A phenylalanine on one of the target's helices stands out in this site, with side chains from both helices of a 67-residue minibinder gathered around it. The target is an Activator of Hsp90 ATPase homologue 1/2-like C-terminal domain-containing protein from a Verrucomicrobiaceae bacterium. All structures and effects on binding are computed, and none has been checked by experiment.

Target sequence: MKFLTPTTLCILAVSSQAAPVEYVQEIRVTAPPEAVWDALTMPELVKKWHMAPLQKIELKKGGRIIYARDGKVLISGTITEIEPEVKLSHTFRFGAADHPDTGTDGDTVVTYTLRQDGKDTVLKLVHSGFTEKNQTYTNVTGGWPFILKKLKVALEPAPSP

Starting binder: QSSSSEEVEEELRRAEAFARFILQRLIRAIRASGDEDAEEKAESALDWYRDFVQEARELFQEEAEQQ

Folding the sequences together gives this model.
Amino acid sequence: MKFLTPTTLCILAVSSQAAPVEYVQEIRVTAPPEAVWDALTMPELVKKWHMAPLQKIELKKGGRIIYARDGKVLISGTITEIEPEVKLSHTFRFGAADHPDTGTDGDTVVTYTLRQDGKDTVLKLVHSGFTEKNQTYTNVTGGWPFILKKLKVALEPAPSP
Amino acid sequence: QSSSSEEVEEELRRAEAFARFILQRLIRAIRASGDEDAEEKAESALDWYRDFVQEARELFQEEAEQQ
């Protein structure tokens, strides 16, 4: 008489939900949150560090944000969250809203969060909403380290000898 | 935060790749507009690209010299 042993089939359900594809960086700036906020939102200051001048910003939830060079829109978006001197979040797409750059991914989201720490501000940058770590992700996010370094230099006095 | 020489070179390569990608987006936007002065604007975009890459080199070289 043979013993029949049931084979237990373990089916591992692999979740199809991937981890969020995003880029995260923090920098520490020896400047108050007010100064960092102005550098994010005032065209005269944005041009010192950003890859393109700030052509338009409507400082309200649902407001437009547009970066352009020589009259050509490079990046367009909508402000999704705004807390003055604390948080700015906006959508990010290459090309004008009515004429998007179809050679890149659709909308992503850029979020700046400011936290005061004594005389310093800790700025956290999150660039999120990528569908995968493709060439667009790599190219767009590869610039953030240098871009944020320019922001820090623009806000801080030259080091003393 | 100290950076090794290898890390600085990698950051510079990434900054250049980013700048080239942005240049491609600028050129695409210029061509899509159909503007009469598209060639002038494309030359201006190239000038931006060169300046951006040169600034990245200078900034990263300053970091390396302070190591």
């Amino acid at each position: 008489m043979k013993f029949l042993t049931p084979t237990t089939l373990c089916i591992l359900a692999v979740s199809s939900q991937a981890a969020p594809v995003e880029y995260v960086q923090e920098i520490r700036v020896t400047a108050p949150p007010e100064a960092v906020w102005d550098a994010l939102t005032m065209p005269e200051l944005v041009k010192k560090w950003h890859m393109a001048p700030l052509q338009k910003i409507e400082l309200k939830k649902g407001g437009r944000i547009i970066y352009a060079r020589d009259g050509k829109v490079l990046i367009s978006g909508t402000i999704t969250e705004i807390e003055p001197e604390v948080k700015l979040s906006h959508t990010f797409r290459f090309g004008a809203a009515d004429h998007p750059d179809t050679g890149t991914d659709g909308d992503t989201v850029v979020t700046y969060t400011l936290r005061q720490d004594g005389k310093d501000t800790v700025l956290k940058l999150v660039h999120s909403g990528f569908t995968e770590k493709n060439q667009t992700y790599t190219n767009v996010t590869g610039g953030w380290p240098f871009i944020l370094k320019k922001l820090k230099v623009a806000l801080e006095p030259a080091p003393s000898p | 935060q100290s950076s090794s020489s290898e890390e600085v070179e990698e950051e510079l390569r990434r900054a250049e790749a980013f700048a080239r990608f942005i240049l491609q987006r600028l050129i695409r936007a210029i061509r899509a507009s159909g503007d009469e002065d598209a060639e002038e604007k494309a030359e201006s975009a190239l000038d931006w690209y060169r300046d951006f890459v040169q600034e990245a080199r200078e900034l990263f070289q300053e970091e390396a010299e302070q190591q």

That phenylalanine is the target's Phe146. Beside it lies a largely nonpolar surface including Met51, Leu74, Phe94, Val140 and Ile147, bordered by charged residues. Each trial mutates the current lead, initially the starting binder, and is compared with it.

## Trial 1: L26M

With L26M, predicted binding is unchanged. The binder's Leu26, in helix 1, rests against the target's Arg69 and Leu74, and the more flexible methionine reaches the same residues. The lead keeps leucine.

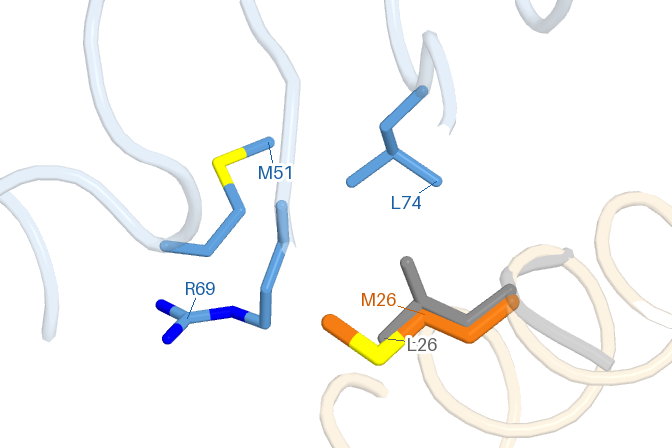
L26M near target Met51, Arg69 and Leu74, with the old side chain gray, the new one orange and target residues blue. The close-ups each come from a single predicted structure, whose polar contacts are dashed; the description keeps to bonds found in a majority of the models.

## Trial 2: R14H and F18V

R14H with F18V is predicted to weaken binding greatly. In helix 1 of the lead, Arg14 lies against target Gly142, and Phe18 against Met51, Val140, Gly143 and Ile147. The variant cannot be placed reliably on the target and is discarded. Valine probably underfills the ring's space, although R14H may contribute.

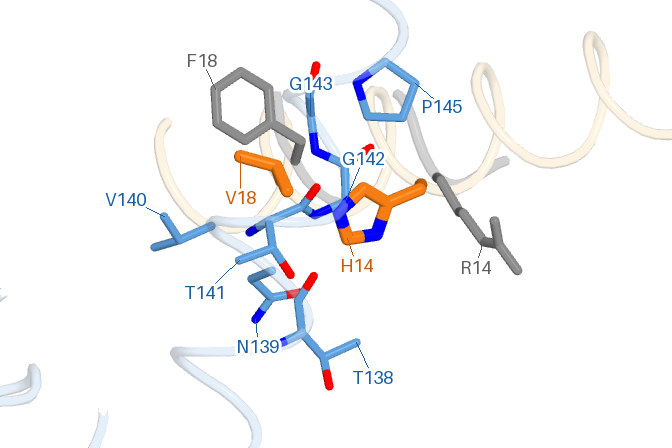
F18V and R14H, overlaid on the lead's pose, near target Val140, Gly142 and Gly143.

## Trial 3: F21Y and A56L

F21Y and A56L together give a large predicted loss and are dropped. Phe21, in helix 1, contacts target Phe94, Thr104, Asn139 and Val140, whereas tyrosine retains only Phe94 and Asn139. The binder's Arg28 also loses its hydrogen bond to target Thr102. In helix 2, Leu56 meets target Phe146 as alanine did. The added hydroxyl or the bulkier leucine could be disturbing a close fit.

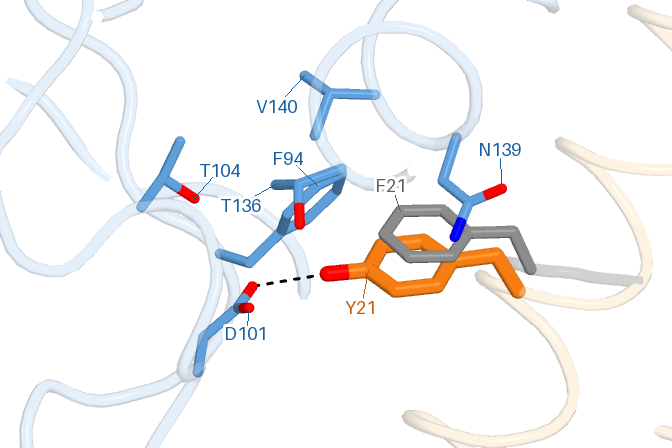
F21Y among target Phe94, Thr104, Asn139 and Val140.

## Trial 4: D35Q and F52N

D35Q with F52N leaves predicted binding about the same. In the binder's loop, Gln35 replaces a salt bridge to target Lys72 with a hydrogen bond. In helix 2, Asn52 keeps the contact with target Phe146, gives up Ile147 and hydrogen-bonds to Lys150. The binder's Glu55 loses its salt bridge to that lysine, and Trp48 its hydrogen bond to target Met51. Gains and losses may cancel, and neither mutation is kept.

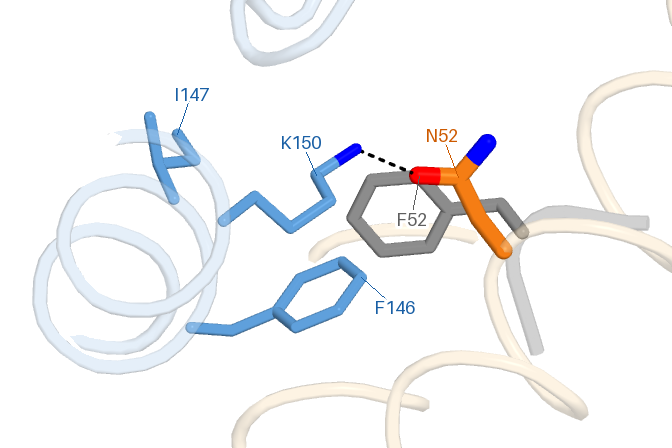
F52N beside target Phe146, Ile147 and Lys150.

## Trial 5: S33D

S33D is neutral in silico and is not adopted. Ser33, in helix 1, hydrogen-bonds to target Lys72, and aspartate forms a salt bridge instead. The binder's Asp35 already pairs with this lysine, so another acid may add little.

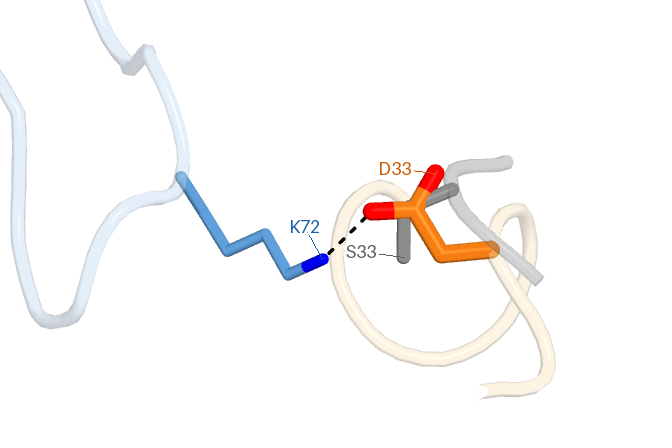
S33D next to target Lys72.

## Trial 6: L59M

Predicted binding is unchanged by L59M. Both side chains extend from helix 2 to target Phe146 and Lys149, suggesting that either supplies enough nonpolar surface. Leucine stays.

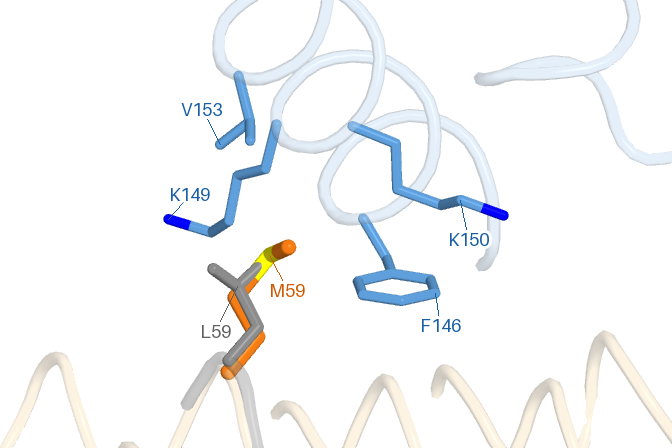
L59M near target Phe146 and Lys149.

## Trial 7: E55Q

E55Q brings no predicted gain or loss. Glu55, in helix 2, leans on target Phe146 and Lys150 and forms a salt bridge with the latter. Glutamine keeps only a hydrogen bond to Lys150, so the charge appears dispensable. The lead retains glutamate.

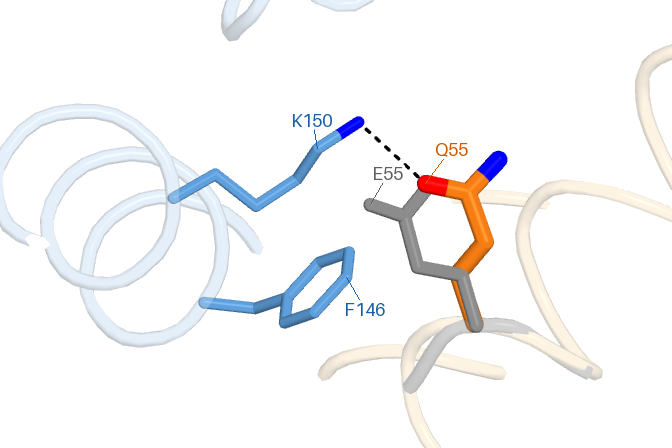
E55Q beside target Phe146 and Lys150.

## Trial 8: F18V and L26F

F18V with L26F underperforms by a wide margin in silico and is set aside. The lead's Phe18 fills the space around target Met51 and Val140, and Leu26 meets Arg69 and Leu74, but the variant has no dependable bound arrangement. F18V is shared with trial 2, which casts suspicion on it, though a ring at position 26 might also crowd the interface.

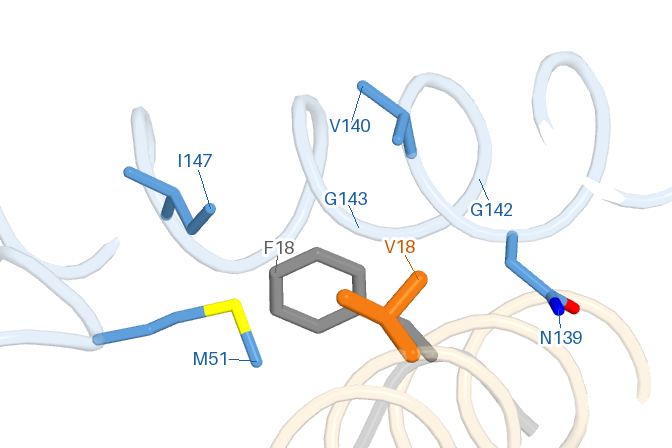
F18V near target Met51, Val140, Gly143 and Ile147.

## Trial 9: K41L

K41L is predicted to strengthen binding. The binder's Lys41, in helix 2, presses against target Lys72, placing positive charges close together. Leucine rests against target Asp70 instead, and the binder's Asp35 now packs against Lys72. Relief of repulsion is the likely benefit, and it comes despite the loss of hydrogen bonds from the binder's Ser33 and Trp48. This variant becomes the current lead.

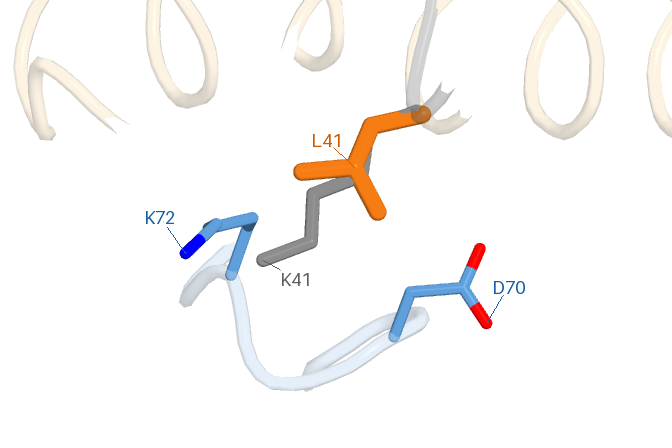
K41L near target Asp70 and Lys72.

## Trial 10: F18N and E63W

F18N with E63W is predicted to impair binding severely and is rejected. Asparagine puts a small polar group where Phe18 met a nonpolar target surface, and tryptophan removes the helix 2 salt bridge between Glu63 and target Lys149. Modeling yields no credible complex. Loss of Phe18 is again a plausible cause, but is not isolated.

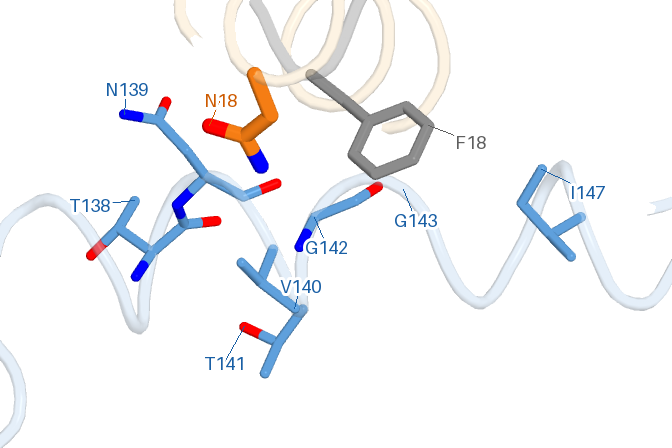
F18N, overlaid on the lead's pose, near target Val140, Gly143 and Ile147.

## Trial 11: F52Y and F60Y

With F52Y and F60Y, predicted binding is improved. Both add a hydroxyl to a ring in helix 2. Tyr52 stays on target Phe146 while exchanging Ile147 for Met51, and Tyr60 keeps the contacts with Phe146 and Lys149. The binder's Trp48 regains its hydrogen bond to the Met51 backbone. Helix 2 may sit more favorably, but neither tyrosine can be credited alone. Both join Leu41 in the current lead.

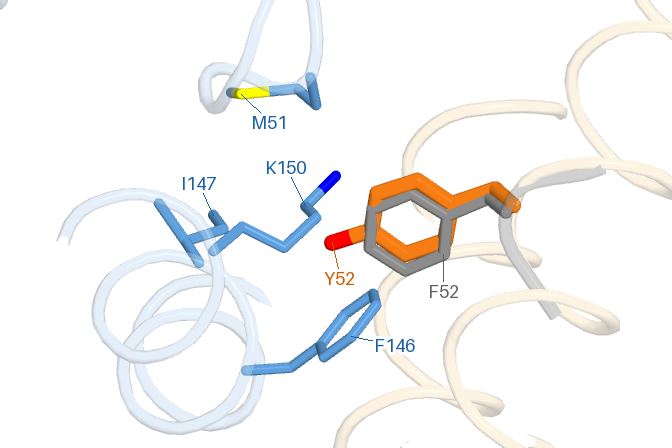
F52Y among target Met51, Phe146, Ile147 and Lys150.

## Trial 12: E36D

E36D makes no appreciable difference to predicted binding. Neither acid at this binder loop position has a persistent contact with the target, and glutamate remains.

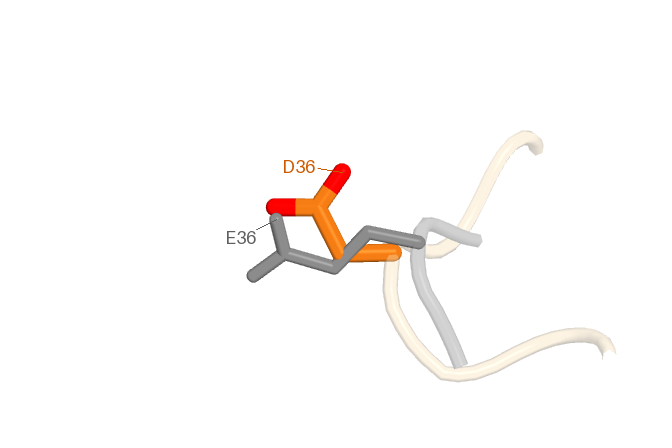
E36D, with no target residue close enough to draw.

## Trial 13: W48Y and Y60I

Predicted binding is reduced by W48Y with Y60I, both in helix 2. Tyr48 still meets target Arg69 but lacks tryptophan's hydrogen bond to the Met51 backbone. Ile60 leaves target Phe146 and only grazes Lys149, and the binder's Ser44 loses its hydrogen bond to target Asp70. Reduced aromatic coverage may explain the loss, though the mutations cannot be separated. Neither is carried forward.

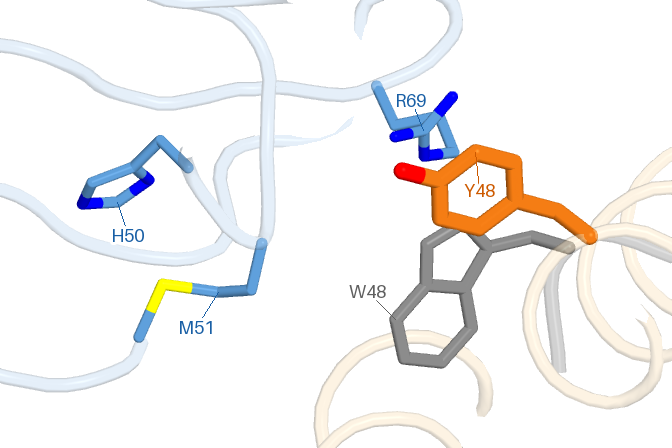
W48Y near target His50, Met51 and Arg69.

## Trial 14: L26M

Repeated on the current lead, L26M again leaves predicted binding unchanged. Methionine preserves the contacts with target Arg69 and Leu74, while the binder's Ile22 slips away from Leu74. Leucine is retained.

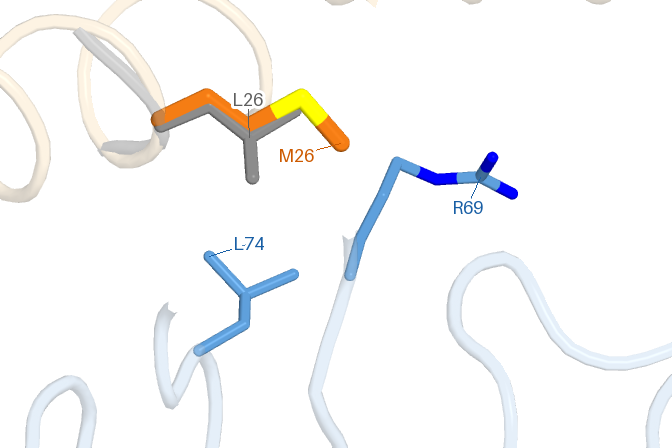
L26M against target Arg69 and Leu74.

## Trial 15: S33D

S33D performs on a par with the current lead in silico. Ser33 now touches target Lys72 without a hydrogen bond, and aspartate adds a salt bridge. Even with the binder's Lys41 gone, that pairing offers no evident advantage, so serine stays.

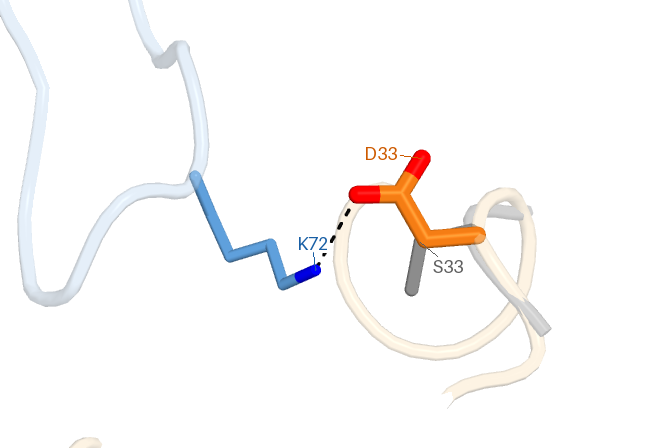
S33D beside target Lys72.

## Trial 16: R28H

R28H is predicted to have little effect on binding and is not kept. Arg28, in helix 1, forms a salt bridge with target Asp101 and a hydrogen bond to Thr102, whereas histidine merely touches Asp101. Competition from water may limit the value of these bonds to a target loop.

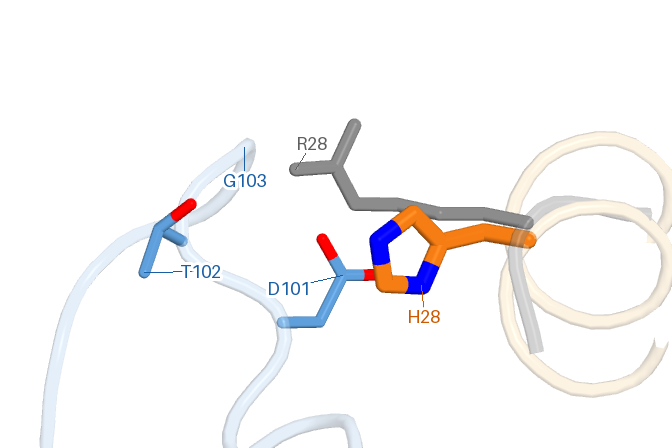
R28H near target Asp101, Thr102 and Gly103.

## Trial 17: S33Y

With S33Y, predicted binding holds level. Tyrosine keeps serine's contact with target Lys72 and reaches His99, while the binder's Ile22 loses touch with target Leu74. The extra reach brings no apparent net benefit, and the lead stands.

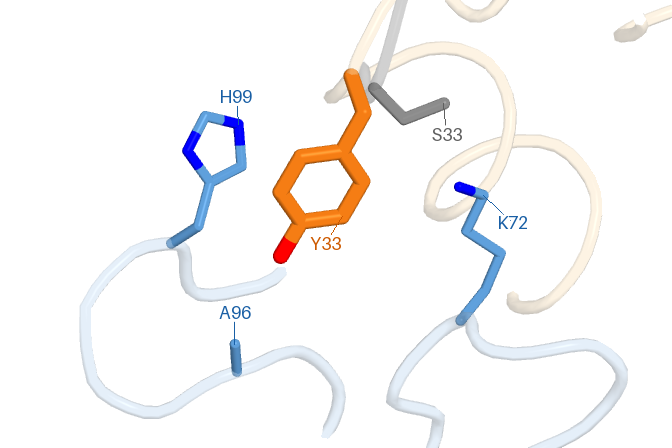
S33Y near target Lys72, Ala96 and His99.

## Trial 18: S33E

S33E neither improves nor impairs predicted binding. Like aspartate, glutamate turns serine's simple contact with target Lys72 into a salt bridge, so the longer acid appears no more useful. It is not adopted.

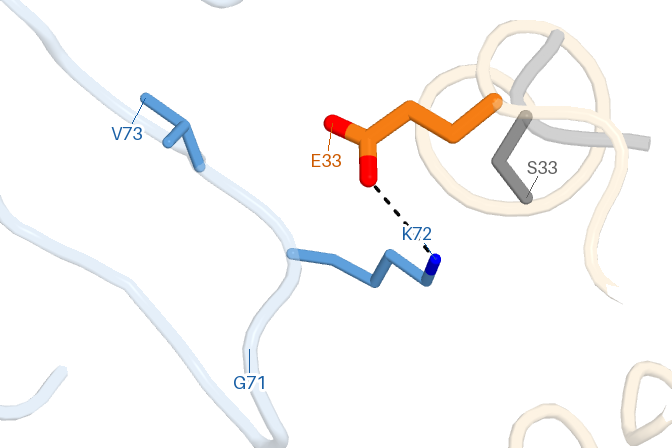
S33E near target Gly71, Lys72 and Val73.

## Trial 19: L26V

Predicted binding is essentially unchanged with L26V. The shorter valine keeps target Leu74 but no longer reaches Arg69, and the binder's Phe21 and Ile22 lose target Val140 and Leu74, respectively. The contacts do not explain why these losses are tolerated. Leucine remains.

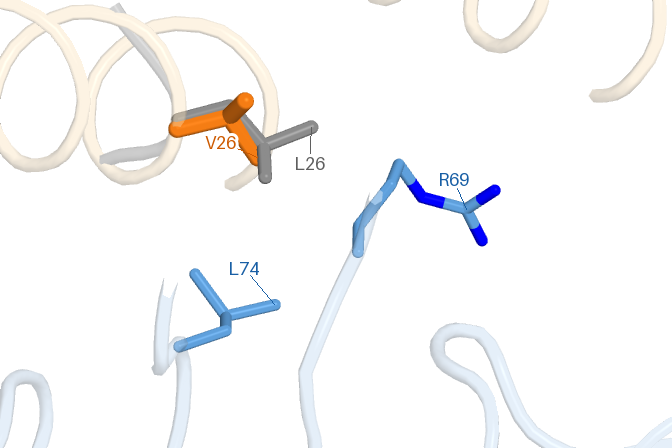
L26V near target Arg69 and Leu74.

## The final design

The best design is the lead from trial 11, carrying K41L, F52Y and F60Y. It far outperforms the starting binder in silico, and its interface is modeled with confidence.

Final binder: QSSSSEEVEEELRRAEAFARFILQRLIRAIRASGDEDAEELAESALDWYRDYVQEARELYQEEAEQQ

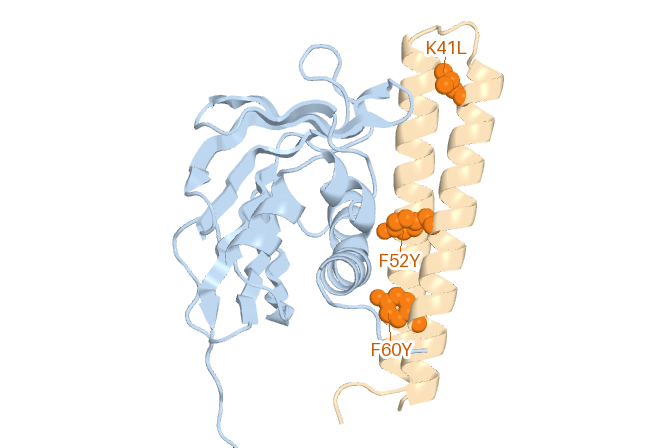
The final complex, with the target pale blue, the binder pale orange and the side chains that differ from the start as orange spheres.

## What the target wants from a binder

The predictions favor a nonpolar core on binder helix 1, with Phe18 against target Met51, Val140, Gly143 and Ile147, Phe21 against Phe94 and Val140, and Ile22 against Met51, Leu74 and Phe94. Small or polar residues at position 18 and tyrosine at 21 are best avoided, although each was tried only alongside another mutation.

On helix 2, they favor Trp48 by target Met51 and Arg69, and Tyr52 and Tyr60 around Phe146, with a small Ala56 and an aliphatic residue at 59. Binder position 41 fares better as leucine than lysine, which argues against placing positive charge beside target Lys72.

Elsewhere the models are permissive. Binder position 26 accepts leucine, methionine or valine, and position 33 accepts serine, tyrosine or either acid. Adding a salt bridge at 33, or removing one at 28 or 55, barely alters predicted binding. The predictions thus favor preserving the aromatic core and avoiding like-charge contacts over adding more peripheral ion pairs.